A nanobody against Arabidopsis Dirigent protein 1

The starting design was a nanobody of 119 residues that could not be placed with confidence on its target, Dirigent protein 1 from Arabidopsis thaliana. All structures and effects described here were computed, and none was confirmed by experiment.

Target sequence: YSTTTPYQGYKPEKFTHLHFYFHDVISGDKPTAVKVAEARPTTTLNVKFGVIMIADDPLTEGPDPSSKEVGRAQGMYASTAMKDIVFTMVFNYVFTAGEFNGSTIAVYGRNDIFSKVRELPIIGGTGAFRFARGYALPKTYKIVGLDAVVEYNVFIWH

Starting nanobody: EVQLVESGGGVVQPGGSLRLSCAASGFTFSEYAMSWVRQAPGKGPEWVSSIARNGTFKLYADSVKGRFTISRDNSKNTLYLQMNSLRPEDTALYYCAKEAFWFAPMNYSSQGTLVTVSS

Predicted complex (target, then binder):
Amino acid sequence: YSTTTPYQGYKPEKFTHLHFYFHDVISGDKPTAVKVAEARPTTTLNVKFGVIMIADDPLTEGPDPSSKEVGRAQGMYASTAMKDIVFTMVFNYVFTAGEFNGSTIAVYGRNDIFSKVRELPIIGGTGAFRFARGYALPKTYKIVGLDAVVEYNVFIWH
Amino acid sequence: EVQLVESGGGVVQPGGSLRLSCAASGFTFSEYAMSWVRQAPGKGPEWVSSIARNGTFKLYADSVKGRFTISRDNSKNTLYLQMNSLRPEDTALYYCAKEAFWFAPMNYSSQGTLVTVSS
Repeated sequence: YSTTTPYQGYKPEKFTHLHFYFHDVISGDKPTAVKVAEARPTTTLNVKFGVIMIADDPLTEGPDPSSKEVGRAQGMYASTAMKDIVFTMVFNYVFTAGEFNGSTIAVYGRNDIFSKVRELPIIGGTGAFRFARGYALPKTYKIVGLDAVVEYNVFIWH
Repeated sequence: EVQLVESGGGVVQPGGSLRLSCAASGFTFSEYAMSWVRQAPGKGPEWVSSIARNGTFKLYADSVKGRFTISRDNSKNTLYLQMNSLRPEDTALYYCAKEAFWFAPMNYSSQGTLVTVSS
């Protein structure tokens, strides 16, 4: 069972720039990210490498968490460096407002939070972002207690 | 066995300064990022600052940025926190942590070092 037709040529790609704020809340009574796995515990000092977090983090237009929500970052991140603070990020960014409501972009990348320039590849997407490629530039905007607000600039060819 | 021993806390008036130290043993200090975390009475832990293993990159919580300076001396296996322009809200038990993430490092066998800022 299959149907094959000759290739007819590509439509011109679109370029989209997205700007939003990512809110990772791990403290308090209503966390948006929770620990689901860790390496063998020794003392509290060594539990960081091998920790896996599941997250459903709001994406907002402005840095204030009460700003208009434009989507959710749903996925996981893991501490994957033994000697640095580095996260492997595996997320779907699901848009819930505006032109791209119902579309997603997929990220699988390395986030070294000590780097001045951080880059995460866009490895695909759905809806308007089918066959998308591009990159995201996260930049820590604000850290309050254990919670983080991260500014994203995302550049997508789709 | 990893050990971290904090010192340098005390009672100081608002606007004053303190320098905290953290002596590390039981691991190769120069190979790990290090952090300071504090816990005020009756509150949950709060990340304060982190420093890369070679000292070249530093991060601060917004509540302390511009007032606190994290540093390290890898030859002495020691982490430091210079705290200037101290405020009553900086009153807390301060802990150092190996590798600390955004969630609290749990060094509950350590006493930490108490900083009290009172007028």

Residues are numbered sequentially along each chain, without an antibody numbering scheme. Each round mutated the parent sequence, meaning the best binder so far.

The first round combined Ala33Ile, Ala52Arg and Phe101Trp, at positions with no reliable contacts. The result was predicted to be a slightly tighter binder and became the parent sequence. Ile33 and Arg52 both lay against target Phe114, and Arg52 also formed a hydrogen bond to its backbone and a salt bridge to target Asp112. Trp101 settled among target Ile113, Ile143, Leu146 and Ala148, hydrogen bonding to the Gly145 backbone. Covering these hydrophobic residues probably helped, though no single mutation could be credited.

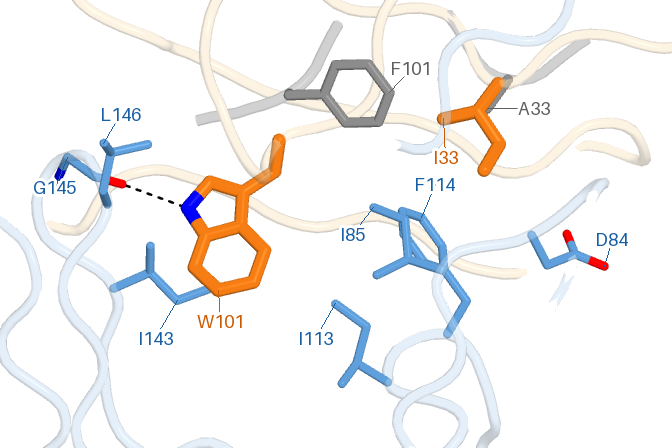
Phe101Trp and Ala33Ile near target Ile85, Phe114 and Ile143, with the old binder laid onto the new pose, old side chains gray, new ones orange and target residues blue. These views use one predicted model apiece and draw its polar contacts as dashes; some don't hold up in repeat predictions, and the text doesn't count them.

The second round tried Tyr32Asn, Phe57Ile and Glu99Ser. Tyr32 had rested on target Leu45 and Phe57 on target Phe114, Ser115 and Lys116, while Glu99 grazed target Asn46. Binding was expected to be neither stronger nor weaker, and the parent sequence stayed. In a shifted pose, Asn32 only brushed target Met82 and Lys83, Ile57 kept just Phe114, and Ser99 hydrogen bonded to the Asn46 backbone. Gains and losses may have cancelled.

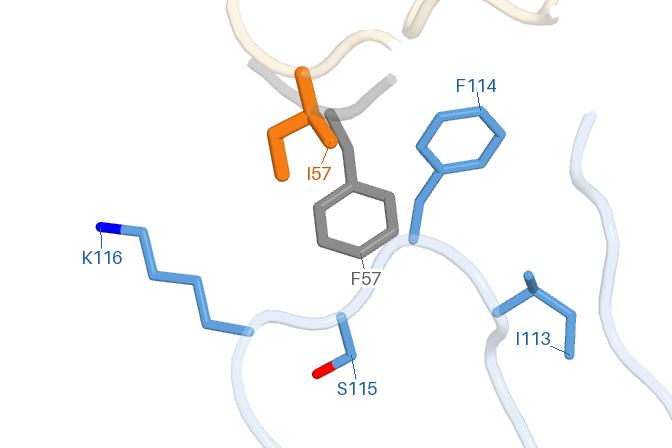
Phe57Ile beside target Ile113, Phe114, Ser115 and Lys116.

The third round made Arg52Tyr alone, replacing the arginine that engaged target Asp112 and Phe114. In this variant, the modelled association was weaker than in the parent sequence, so arginine was kept. No dependable pose emerged. Tyrosine lacks arginine's charge and flexible reach, which plausibly mattered beside an acidic part of the target.

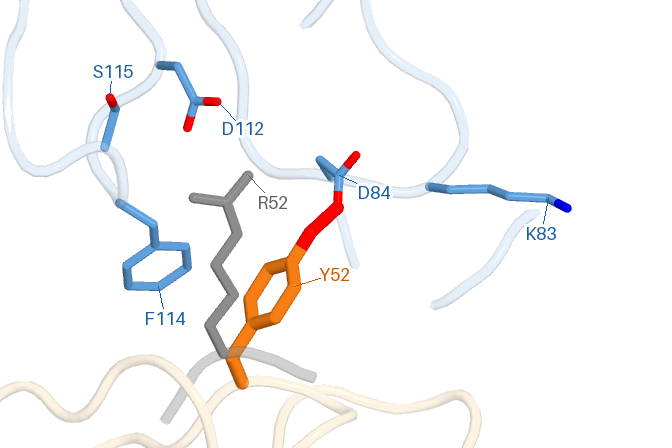
Arg52Tyr with target Asp84, Asp112 and Phe114.

The fourth round introduced Glu31Asp, Phe57Gly and Pro105Asp. Glu31 had grazed target Leu45, Phe57 lay along target Phe114 to Lys116, and Pro105 had no consistent partner. The prediction here was that the variant bound better, and all three mutations were carried forward. Asp31 still grazed Leu45, Gly57 scarcely reached Phe114, and Asp105 remained unpaired. Elsewhere, binder Leu59 gained target Ile113 and binder Phe103 gained target Asn46, while binder Arg53 lost a salt bridge to target Asp84. Removing the ring at 57 may have let its neighbors settle, but that change was not isolated.

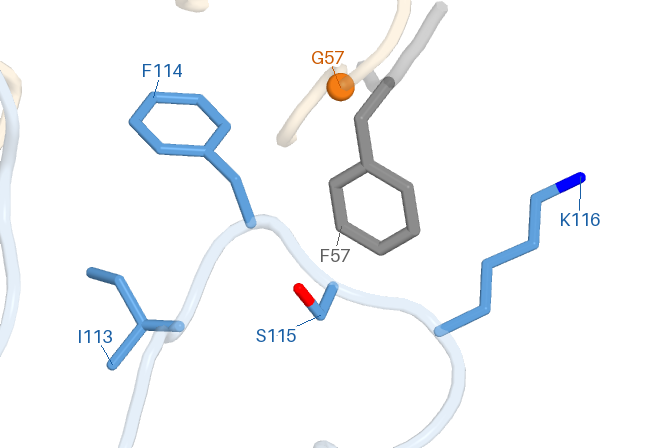
Phe57Gly beside target Ile113, Phe114, Ser115 and Lys116.

The fifth round concerned an arginine that leaned on target Lys83 and hydrogen bonded to its backbone. Consider its mutation, Arg53Tyr, which improved predicted binding and entered the parent sequence. Tyr53 lay against target Lys83 and Asp84, and binder Asp31 gained a salt bridge to Lys83. A neutral ring probably suited the lysine's surroundings better than another positive charge.

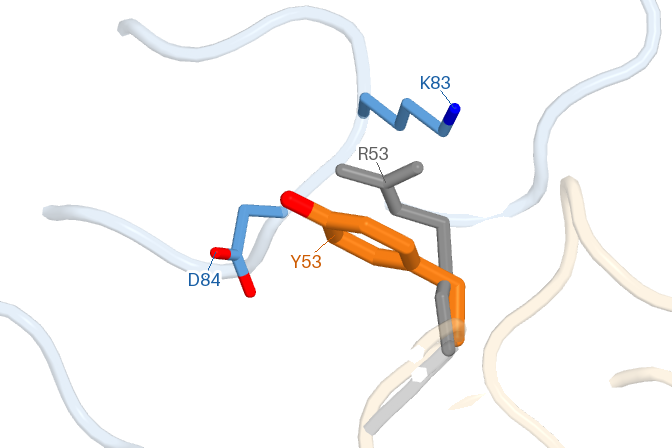
Arg53Tyr with target Lys83 and Asp84.

The sixth round assessed Ile33Leu, Gly57Tyr and Met106Phe. Ile33 had contacted target Asp84, Ile85 and Phe114, with a backbone hydrogen bond to Asn46; Gly57 skimmed Phe114, and Met106 had no stable contact. The binder was predicted to underperform the parent sequence by a wide margin and was discarded. Leu33 lost Asp84, Tyr57 covered target Phe114 to Lys116, and Phe106 found no partner. Binder Arg52 lost target Asp112, and binder Leu59 lost target Ile113 and Ile143, suggesting that restored bulk at 57 may have displaced useful contacts.

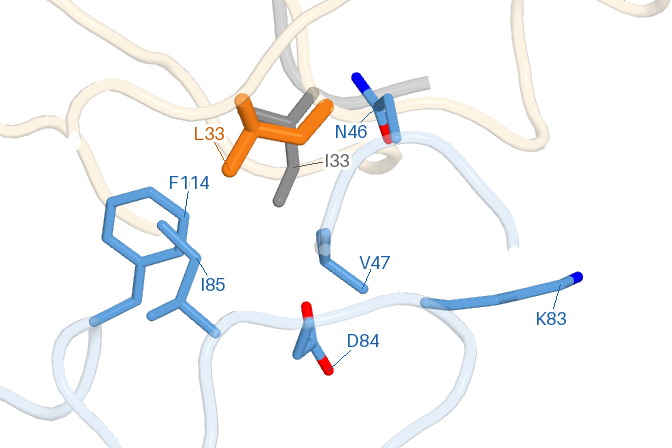
Ile33Leu among target Asn46, Asp84, Ile85 and Phe114.

The seventh round joined Ile33Leu to Lys58Thr and Trp102Pro. Ile33 sat as before, Lys58 grazed target Phe114, and Trp102 covered target Val51, Met53, Tyr77 and Phe87. This combination gave a looser predicted binder than the parent sequence and was not kept. Leu33 lost Asp84 and the Asn46 hydrogen bond, Thr58 remained marginal, and Pro102 met target Ile26 and Phe87. Both Leu33 variants had lost Asp84, so isoleucine's branching may have fitted better, although accompanying mutations clouded the comparison.

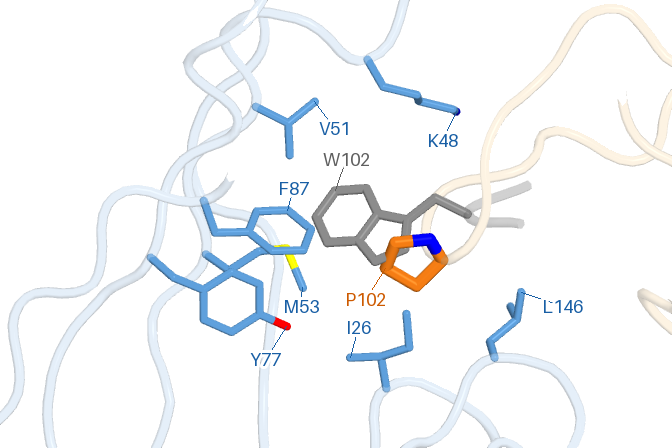
Trp102Pro with target Ile26, Val51, Met53, Tyr77 and Phe87.

The eighth round made Ile33Phe, Arg52Met and Tyr53His. Ile33 occupied its site by target Ile85 and Phe114, Arg52 by then bridged target Asp84 and Asp112, and Tyr53 rested on target Lys83 and Asp84. There was reason to expect much weaker binding, and the parent sequence stood. Phe33 extended to target Val47, but Met52 retained only Phe114, His53 made glancing contact, and binder Asp31 lost its bridge to Lys83. Extra packing and a new bridge from binder Glu99 to target Lys48 apparently could not compensate.

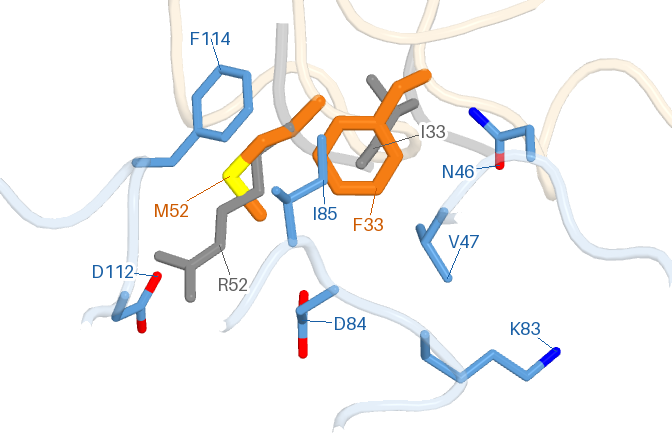
Ile33Phe and Arg52Met near target Val47, Asp84, Ile85, Asp112 and Phe114.

The ninth round brought Tyr32Leu, Gly57Trp and Glu99Asn. Tyr32 had touched target Leu45, while Gly57 and Glu99 skimmed target Phe114 and Asn46, respectively. In this variant, the computed association was far weaker, and it was dropped. The pose shifted, placing Leu32 on Asn46, Asn99 on target Lys48, and Trp57 along target Phe114 to Lys116 with a hydrogen bond to the backbone. Binder Arg52 lost both Asp112 and Phe114, perhaps because the large indole competed for the same loop.

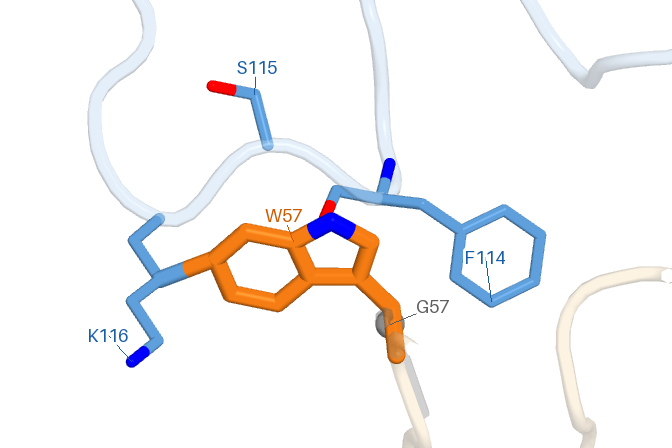
Gly57Trp beside target Phe114, Ser115 and Lys116.

The tenth round combined Arg52Ser, Gly57Phe and Trp102Pro. Arg52 had paired with the two target aspartates, Gly57 grazed target Phe114, and Trp102 covered the patch around target Phe87. The upshot was far worse predicted binding, and the parent sequence was retained. With no trustworthy pose, contacts could not explain the result, though it echoed earlier variants that removed Arg52 or replaced Gly57 with a ring.

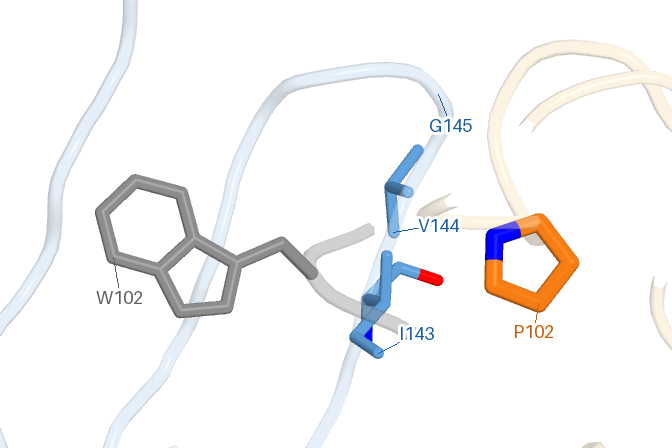
Trp102Pro, with the old binder laid onto the new pose, near target Ile143, Val144 and Gly145.

The eleventh round returned to Trp101, which lay among target Ile113, Ile143, Leu146 and Ala148 and hydrogen bonded to Gly145. Consider the reversion Trp101Phe, which tended to leave predicted binding alone and was not adopted. Phe101 touched Ile143, Gly145 and Leu146 without the hydrogen bond, and binder Trp102 moved onto target Ile85 and Ile113. Either aromatic ring seemed sufficient in this background.

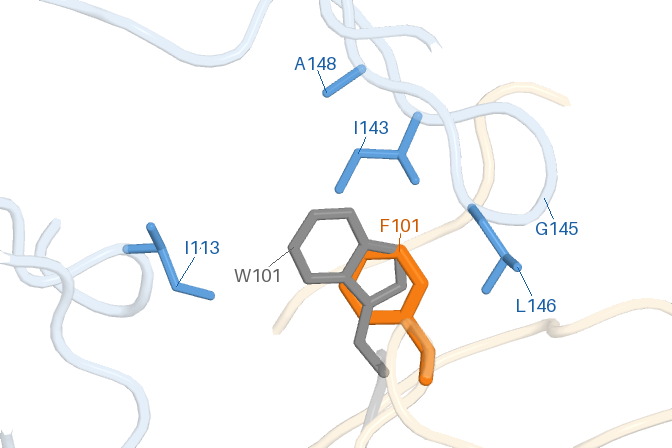
Trp101Phe among target Ile113, Ile143, Gly145, Leu146 and Ala148.

The twelfth round assessed Ser50Phe, Lys58Asp and Glu99Tyr. Ser50 and Lys58 had hardly touched target Phe114, and Glu99 only brushed target Asn46. The modelled binder underperformed the parent sequence and was set aside. Phe50 reached target Ile85, Ile113 and Phe114, Tyr99 reached target Val47, Lys48 and Ile85, and Asp58 stayed peripheral. Binder Leu59 lost Phe114 and binder Ala100 lost Ile85, so the new rings may have crowded out existing contacts.

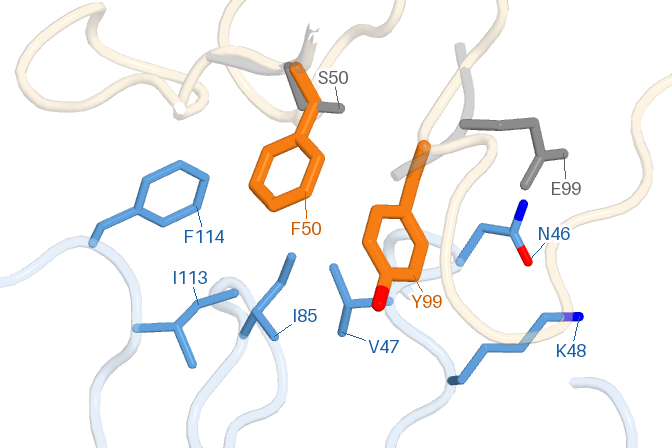
Glu99Tyr and Ser50Phe with target Val47, Lys48, Ile85, Ile113 and Phe114.

The thirteenth round evaluated Trp102Pro alone, removing the indole from target Val51, Met53, Tyr77 and Phe87. The result was a tighter predicted binder, which became the parent sequence. Pro102 kept Phe87, and binder Phe103 gained Val51 and Phe87, although binder Arg52 lost its bridge to target Asp112. Proline may have shaped the loop to present the adjacent phenylalanine. The earlier setbacks involving this mutation therefore probably arose from its companions or from the combinations.

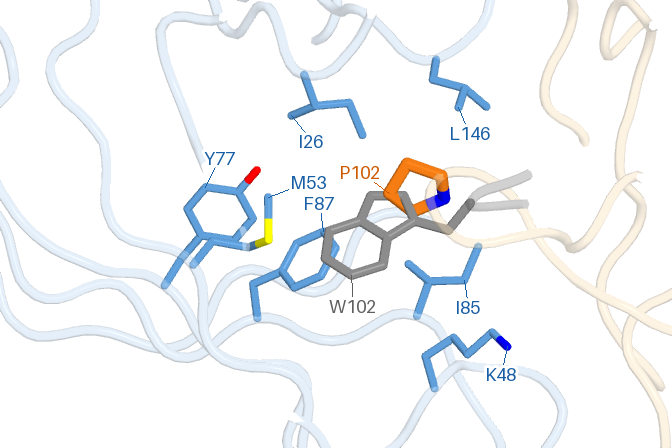
Trp102Pro near target Met53, Tyr77, Ile85 and Phe87.

The fourteenth round made Tyr32Leu, replacing a ring that now rested on target Thr44 and Asn46. Binding was expected to be about as strong as before, and tyrosine stayed. Leu32 touched target Leu45 and Asn46. Binder Arg52 regained target Asp112 while binder Ile33 lost target Asp84, among other exchanges that seemingly balanced.

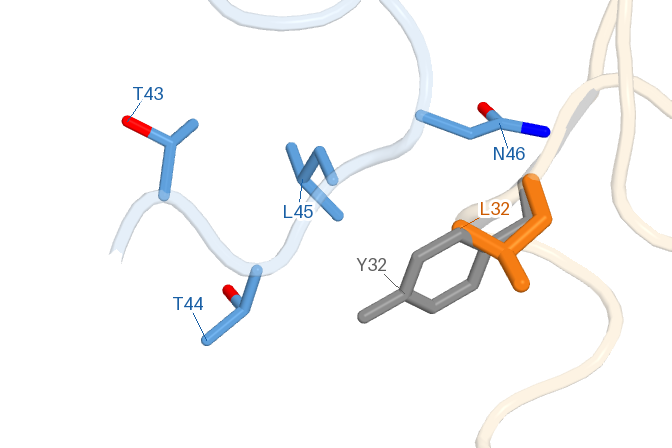
Tyr32Leu beside target Thr43, Thr44, Leu45 and Asn46.

The best design was thus that of the thirteenth round, carrying Glu31Asp, Ala33Ile, Ala52Arg, Arg53Tyr, Phe57Gly, Phe101Trp, Trp102Pro and Pro105Asp. It was predicted to bind far better than the starting design, with a confidently modelled interface.

Final nanobody: EVQLVESGGGVVQPGGSLRLSCAASGFTFSDYIMSWVRQAPGKGPEWVSSIRYNGTGKLYADSVKGRFTISRDNSKNTLYLQMNSLRPEDTALYYCAKEAWPFADMNYSSQGTLVTVSS

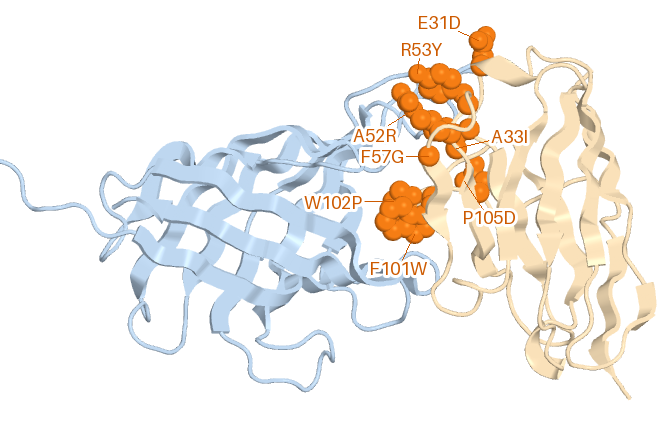
The final complex, with the target pale blue, the binder pale orange and side chains that differ from the start as orange spheres.

The predictions favored hydrophobic coverage flanked by charge pairs. Binder Ile33, Arg52 and Leu59 gathered around target Phe114, an aromatic residue at binder position 101 met target Ile143 and Leu146, and Pro102 with Phe103 covered the patch around target Phe87. Arginine was preferred at 52, where it finally paired with target Asp84, and tyrosine was preferred to arginine at 53. Binder Asp31 and Asp105 paired with target Lys83 and Lys48, though neither was tested alone, and position 32 accepted tyrosine or leucine.

The predictions disfavored replacing Arg52. On the less certain evidence of combined mutations, they also disfavored exchanging Ile33 for leucine or phenylalanine, putting a ring in place of Gly57, and adding rings at 50 and 99. Larger side chains often touched more of the target while predicted binding fell, so a new contact had to be weighed against those it displaced.